Nanobody design against 5-carboxymethyl-2-hydroxymuconate isomerase

A glycine, with no side chain to cover its backbone, lies partway along a helix in this site on 5-carboxymethyl-2-hydroxymuconate isomerase from Alphaproteobacteria. Around it, a mostly helical surface mixes alanines and valines with polar and acidic residues.

Target sequence: MPHLSIQYSPQLDQSHDIKALCEQLGEVMVETGVFPRAGVRVRAFPAHHEFVADGHPDNAFVAMQAFVGAGRSLEDKQGAGSAIYAVAEAFFSDRLAGGHFLLSFEIFENDPALSWKRNTILPRLKVEAEPR

Starting nanobody: QVQLQESGGGLVQAGGSLRLSCATSTHYISALTMAWFRQAPGKEREFVAVLEFSESKIDYANSVKNRFTISRDNAKNTVYLQMNSLKPEDTAVYYCAAWFFPNKVGEAEGYKNWGQGTQVTVSS

This is the structural model for those sequences.
């Protein structure tokens, strides 16, 4: 089940709606068809302390990591990754036009022998979608 | 998953024009690579045009260069194929295709999302 973790410079809260970013990223993850809705999670954490490149006070960053289960092809992961990154790029297009911003994204695949999960959302969604 | 719906096909005389539309279900059309393919009776599906997400790169099959134009309207979540100077050999079913990262943008296997197709018939 995929989840997306975001760390970001807190100054961005004054200029960007980070909650909307999380919602848009969650939507596109489902729209790729690579990830089932019931497992998708996106969350963002402002950095309490940071240093970015040369330390210029206008510098800001957004760092994103997706953690995905094993068994998907490289092509599917690249498609999902491209979609996630493109949405983030568009969302921060104003910051990317300047000289004080770093946006990064990586995908990490878990080892199934080192993964534990229980999902109570999935069975609830299946019941709600069934015809009577 | 992204749903695609073509429209705008029909019968037209040689030398005429048509504009095909491909409506998408996504709010994120700007993240998609969108392509048109066509299939004439008894032939294999062939590449027509592509509009790549990144840098808005556009490419065309040699047989349609300078006659066809692919474009995108992000506000309407729609991709278009403007077809000018139509010839009888352009007669085919035209398919819209999309994926976020096609391995080869000119090959049908690179696309996971497809419309049902729209018929274009060019009479001599």
């Amino acid at each position: 089940m995929p989840h997306l973790s975001i760390q970001y410079s807190p100054q961005l809260d004054q200029s960007h709606d980070i909650k909307a970013l999380c919602e848009q990223l969650g939507e596109v993850m489902v729209e790729t068809g690579v990830f089932p809705r019931a497992g998708v999670r996106v969350r963002a954490f402002p950095a309490h302390h940071e240093f970015v490149a040369d330390g210029h006070p206008d510098n800001a960053f957004v760092a994103m990591q997706a953690f995905v289960g094993a068994g998907r092809s490289l092509e599917d992961k690249q498609g999902a990754g491209s979609a996630i990154y493109a949405v983030a790029e568009a969302f921060f297009s104003d910051r990317l036009a300047g000289g004080h911003f770093l946006l990064s994204f990586e995908i990490f695949e878990n080892d199934p022998a080192l993964s534990w999960k229980r999902n109570t959302i999935l069975p609830r969604l299946k019941v709600e979608a069934e015809p009577r | 998953q992204v749903q695609l719906q073509e429209s705008g096909g029909g019968l037209v005389q040689a030398g005429g024009s048509l504009r095909l539309s491909c409506a998408t279900s996504t709010h994120y059309i700007s993240a998609l690579t969108m392509a048109w393919f066509r299939q004439a009776p008894g032939k294999e599906r062939e590449f027509v045009a592509v509009l790549e997400f990144s840098e808005s790169k556009i490419d065309y099959a040699n047989s349609v260069k300078n006659r066809f134009t692919i474009s995108r309207d992000n506000a309407k979540n729609t991709v278009y194929l403007q077809m000018n100077s139509l010839k009888p050999e352009d007669t085919a079913v035209y398919y819209c295709a999309a994926w976020f990262f096609p391995n080869k943008v000119g090959e049908a296997e690179g696309y996971k999302n497809w419309g049902q197709g729209t018929q274009v018939t060019v009479s001599s």

All structures and outcomes here are predicted, and none is measured. Numbering runs sequentially along each chain, without an antibody scheme. Each step makes one substitution in the parent, the best nanobody so far.

Step 1. The substitution is Y to L at position 28, in CDR1. The tyrosine lies against target Q24, E27, V28, E31 and V87, hydrogen bonding to E27 and the Q24 backbone. The variant ranks far worse and is dropped. It has no reliable modelled pose; leucine probably cannot cover the patch as a flat ring does.

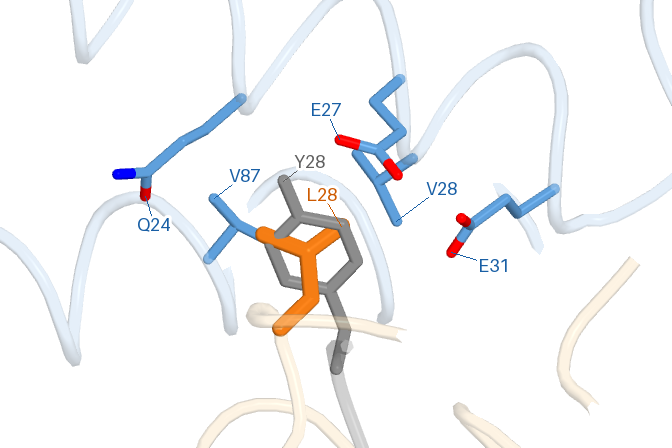
Y to L at position 28, with the old side chain gray, the new one orange, and target Q24, E27, V28, E31 and V87 blue. Dashes in these pictures mark polar contacts in a single prediction; only those that persist from model to model count as bonds in the text.

Step 2. In CDR2, S to R at position 54 replaces a serine that makes no consistent contact with the target. This design ranks better and becomes the parent. The arginine forms a salt bridge with target E89, so the gain likely comes from a positive side chain long enough to reach that acid.

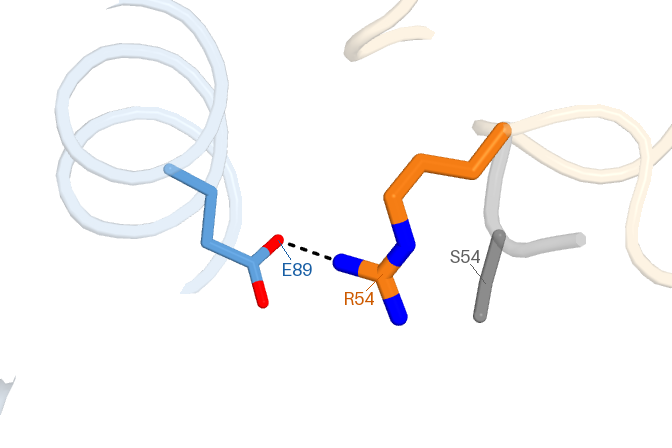
S to R at position 54, beside target E89.

Step 3. Y to L at position 28 is tried on the new parent, where the tyrosine touches target Q24, V28, E31 and V87 and hydrogen bonds to E27. Again the result ranks far worse, and the parent stands. The nanobody cannot be placed with confidence, which suggests that the added salt bridge is no replacement for the ring.

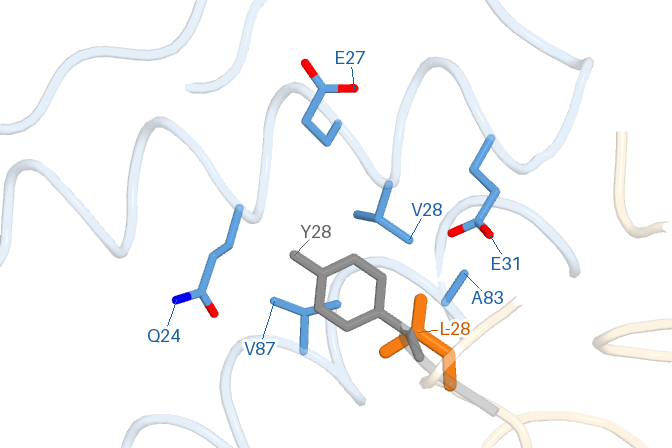
Y to L at position 28, among target Q24, E27, V28, E31, A83 and V87.

Step 4. F to L at position 100 alters CDR3, where the phenylalanine rests on target T32, G79 and A83 and its backbone hydrogen bonds to target S82. Leucine ranks far worse and is rejected. No trustworthy pose emerges. These small target residues plausibly leave a shallow hollow that takes a broad ring to fill.

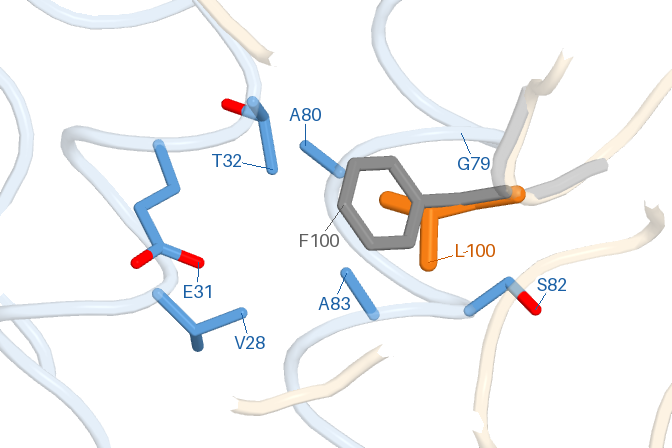
F to L at position 100, laid onto the parent's pose, with target residues including T32, G79, S82 and A83.

Step 5. N to L at position 103 replaces a CDR3 asparagine that only grazes target E75 and Q78. The ranking is essentially unchanged, so asparagine stays. Leucine just brushes Q78, and the position seems too peripheral for its polarity to matter much.

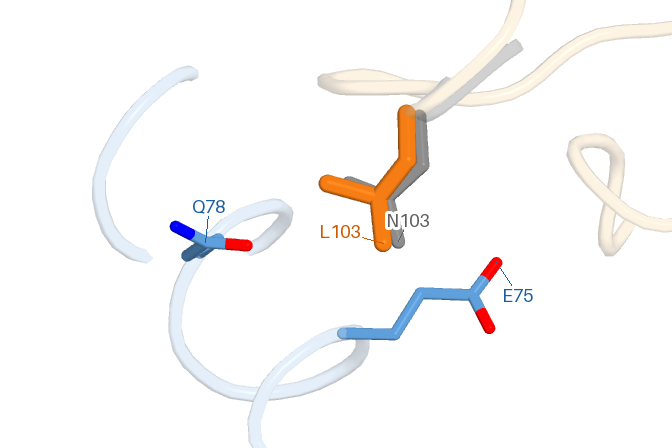
N to L at position 103, near target E75 and Q78.

Step 6. F to L at position 53 removes a CDR2 ring in faint contact with target S82. The design ranks worse and is set aside. Leucine has no lasting contact, while binder N103 comes to rest on target E75. So light a lost contact hardly explains the result; the ring may help support the nanobody's own loops.

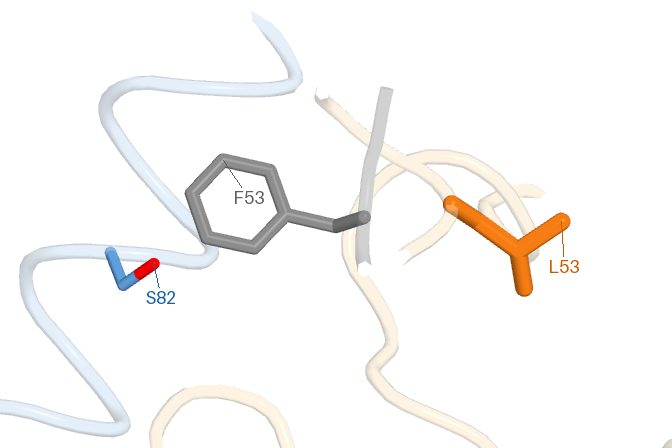
F to L at position 53, near target S82.

Step 7. Y to I at position 28 puts a branched side chain where tyrosine meets target Q24, V28, E31 and V87 and bonds to E27. It ranks worse than the parent, which is retained. Isoleucine reaches only V28 and V87, and binder W99 gains contact with target V34. It apparently serves the valines but leaves the rest of the patch uncovered.

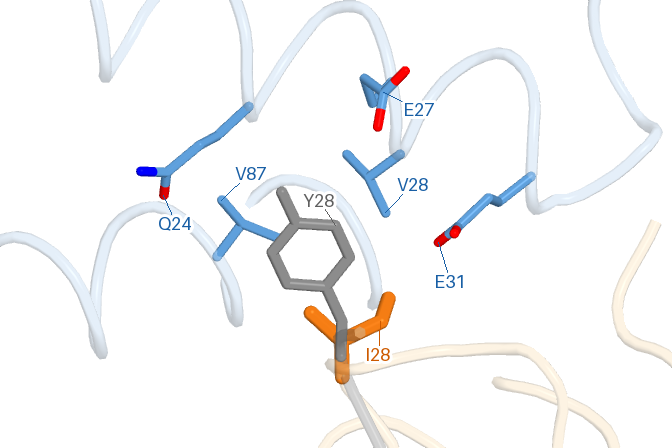
Y to I at position 28, with target Q24, E27, V28, E31 and V87.

Step 8. F to H at position 101 exchanges the CDR3 ring lying against target Q78 and S82. The two designs rank about level, and phenylalanine remains. Histidine keeps those contacts and adds a hydrogen bond to S82, which perhaps only replaces one made with water.

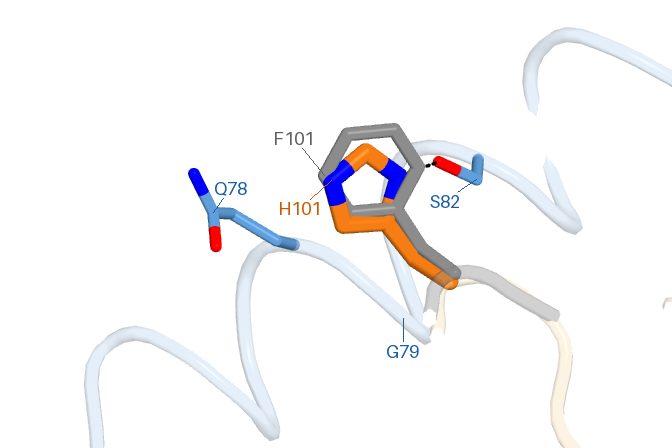
F to H at position 101, beside target Q78, G79 and S82.

Step 9. Y to F at position 28 removes the hydroxyl bonded to target E27 from the ring that touches target Q24, V28, E31 and V87. Phenylalanine ranks better and is carried forward. It lies against all of these residues, E27 included, without the hydrogen bond. The ring therefore appears to be what matters, though the contacts do not show clearly why losing the hydroxyl helps in this parent.

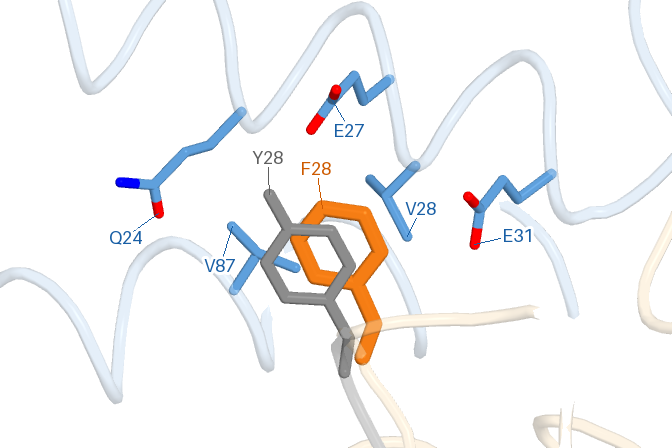
Y to F at position 28, with target Q24, E27, V28, E31 and V87.

Step 10. F to W at position 101 enlarges the ring next to target Q78 and S82. The ranking hardly moves, leaving the parent in place. Tryptophan touches the same residues, so its extra surface seems to find nothing more to cover.

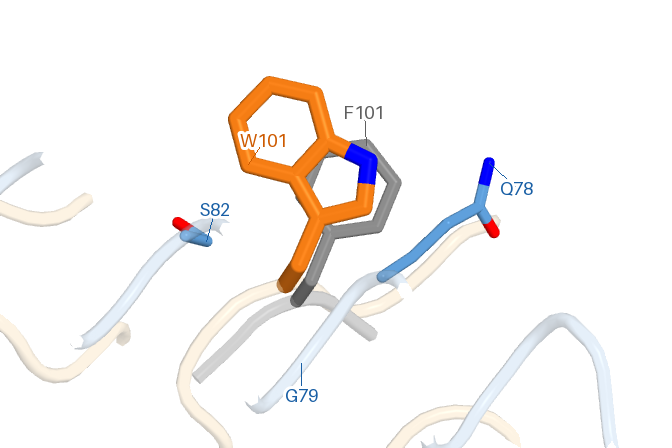
F to W at position 101, beside target Q78, G79 and S82.

Step 11. In CDR1, T to V at position 26 trades a hydroxyl for a methyl group where threonine hydrogen bonds to target E31. Valine ranks worse and is not kept. It makes only glancing contact with E31, which now bonds to binder H27, while binder F28 loses contact with target E27, V28 and E31. The threonine's bond may help hold the loop so that the nearby ring sits flush.

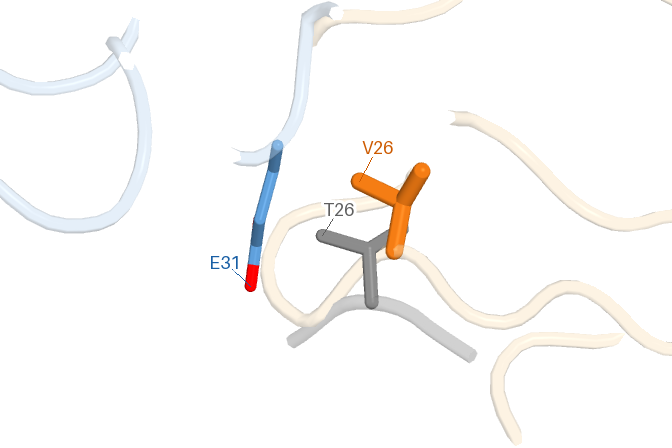
T to V at position 26, next to target E31.

Step 12. T to K at position 26 replaces the same threonine, hydrogen bonded to target E31, with a long, positive side chain. This ranks far worse, so threonine stays. The prediction yields no dependable pose. Although lysine complements the glutamate's charge, the spacing probably suits a short hydrogen bond donor.

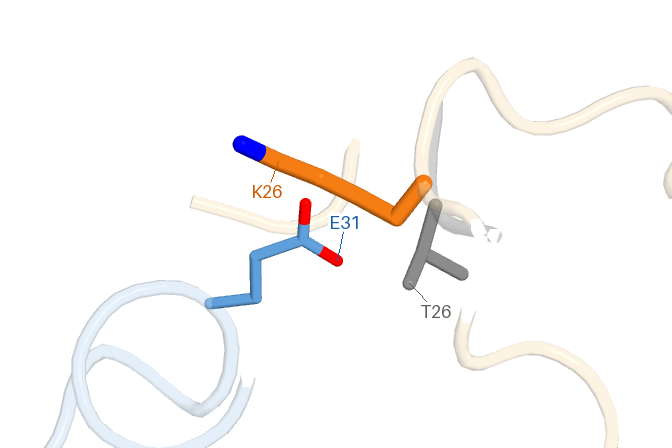
T to K at position 26, laid onto the parent's pose, next to target E31.

Step 13. F to I at position 100 replaces the residue that covers target T32, G79 and A83 and bonds through its backbone to target S82. The variant ranks far worse and is discarded. Its placement on the target is uncertain. Taken with leucine, it suggests that hydrophobicity without a ring is insufficient here.

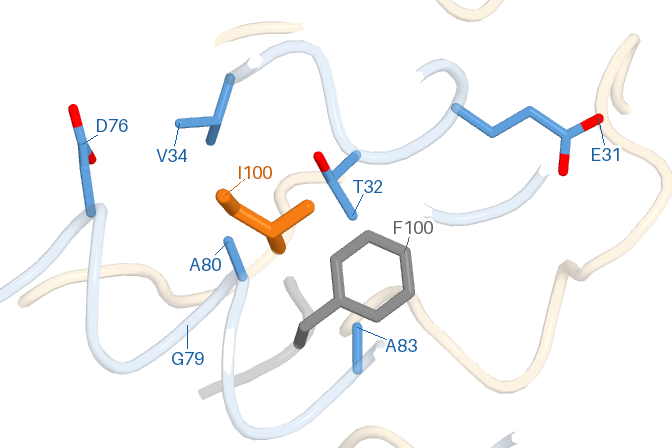
F to I at position 100, with target residues including T32, V34, G79 and A83.

Step 14. F to Y at position 100 adds a hydroxyl to the ring on target T32, G79 and A83. Tyrosine ranks better, giving a new parent. It preserves that packing and the backbone bond to target S82, and adds a hydrogen bond to target E31. E31 also gains contact with binder V2 and a bond to the binder's H27 backbone, while losing contact with binder F28. The likely benefit is a new polar link that leaves the position 100 ring seated.

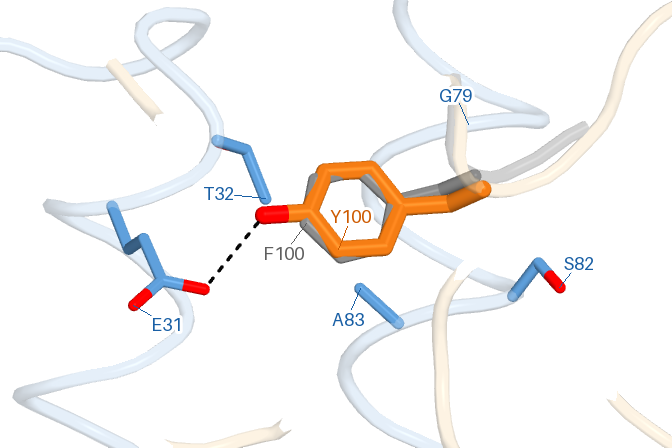
F to Y at position 100, with target E31, T32, G79, S82 and A83.

Step 15. S to F at position 30 puts a large ring in place of a CDR1 serine with no regular partner on the target. The design ranks better and takes over as parent. The phenylalanine settles on target V87 and A90, probably extending the hydrophobic contact that binder F28 makes at V87.

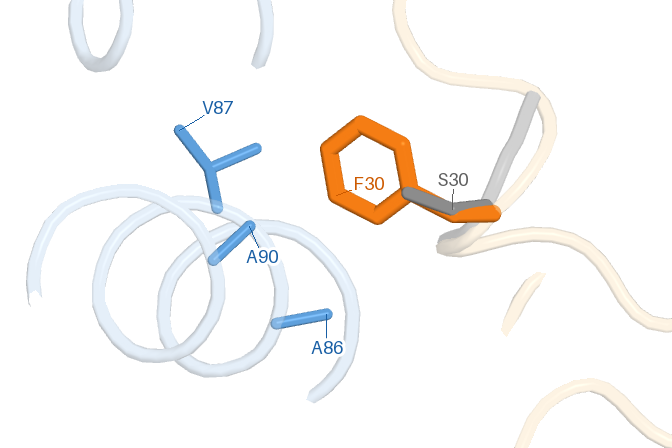
S to F at position 30, beside target A86, V87 and A90.

Step 16. F to Y at position 101 adds a hydroxyl to the ring against target Q78 and S82. It ranks about the same and is not adopted. The contacts are unchanged, consistent with a position that accepts various aromatic rings.

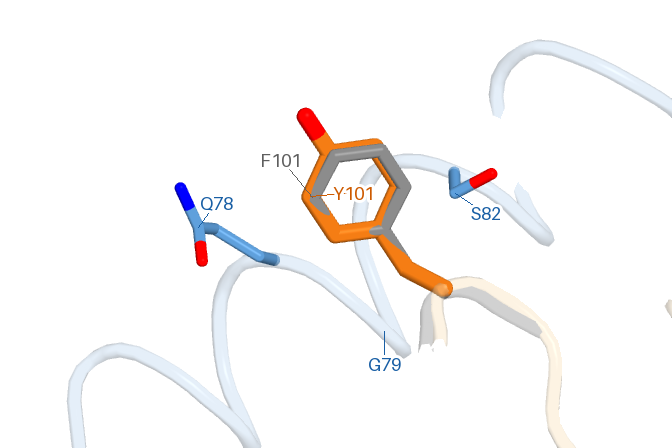
F to Y at position 101, beside target Q78, G79 and S82.

Step 17. E to S at position 107 removes a negative charge from CDR3, at a residue with no stable target contact. There is no appreciable change in rank, and glutamate stays. Serine finds no partner either, so the position is presumably too far from the target's acids for its charge to count.

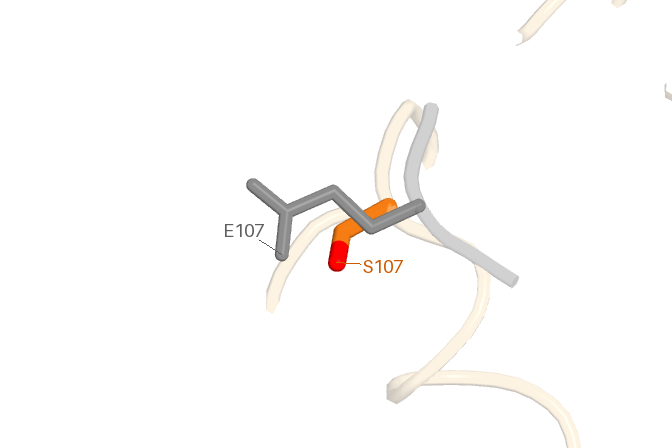
E to S at position 107, with no target residue close enough to draw.

Step 18. F to Y at position 28 returns the hydroxyl to a ring now touching target Q24, E27, V28 and V87. The variant ranks roughly level with the parent, which keeps phenylalanine. Tyrosine retains those contacts and hydrogen bonds to E27, but binder H27 loses its bond to E27, and binder V2 and Y100 lose their links to target E31. These changes may offset one another, and phenylalanine's earlier advantage seems to depend on the surrounding sequence.

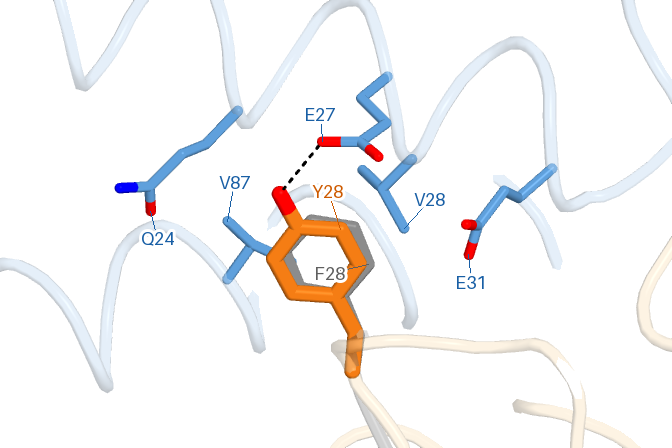
F to Y at position 28, with target Q24, E27, V28, E31 and V87.

The best design is the one from step 15. It carries Y to F at position 28, S to F at position 30, S to R at position 54 and F to Y at position 100. It ranks far better than the start, and its interface is predicted with confidence.

Final nanobody: QVQLQESGGGLVQAGGSLRLSCATSTHFIFALTMAWFRQAPGKEREFVAVLEFRESKIDYANSVKNRFTISRDNAKNTVYLQMNSLKPEDTAVYYCAAWYFPNKVGEAEGYKNWGQGTQVTVSS

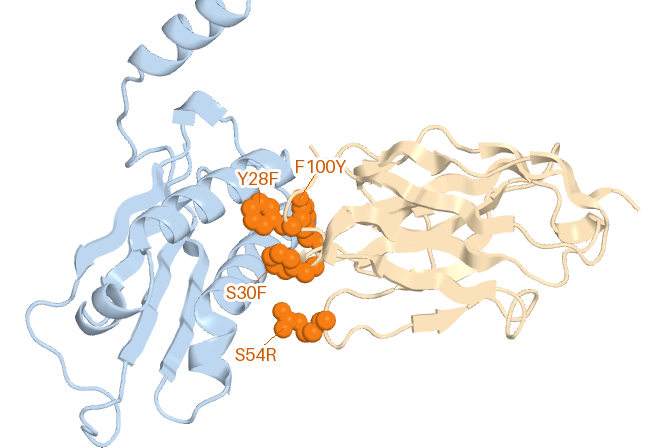
The whole final complex, with the target pale blue, the nanobody pale orange and the side chains that differ from the start as orange spheres.

The predictions favor a binder that lays aromatic rings over the target's small helical residues. Binder position 28 wants phenylalanine or tyrosine across target Q24, E27, V28 and V87, with phenylalanine at position 30 continuing the cover to target A90. Position 100 does best with tyrosine, whose ring lies over target T32, G79 and A83 while it hydrogen bonds to target E31.

The target's acids call for polar partners of suitable length: a short threonine at binder position 26 for E31, and a long arginine at position 54 for E89. Binder K112 pairs with target E75 and D76, and binder W99 rests on target G79, though neither is varied. Position 101 accepts every ring tried, and the substitutions at 103 and 107 make little difference. For predicted binding, the changes to avoid are leucine or isoleucine at 28 or 100, valine or lysine at 26, and leucine in place of the ring at 53.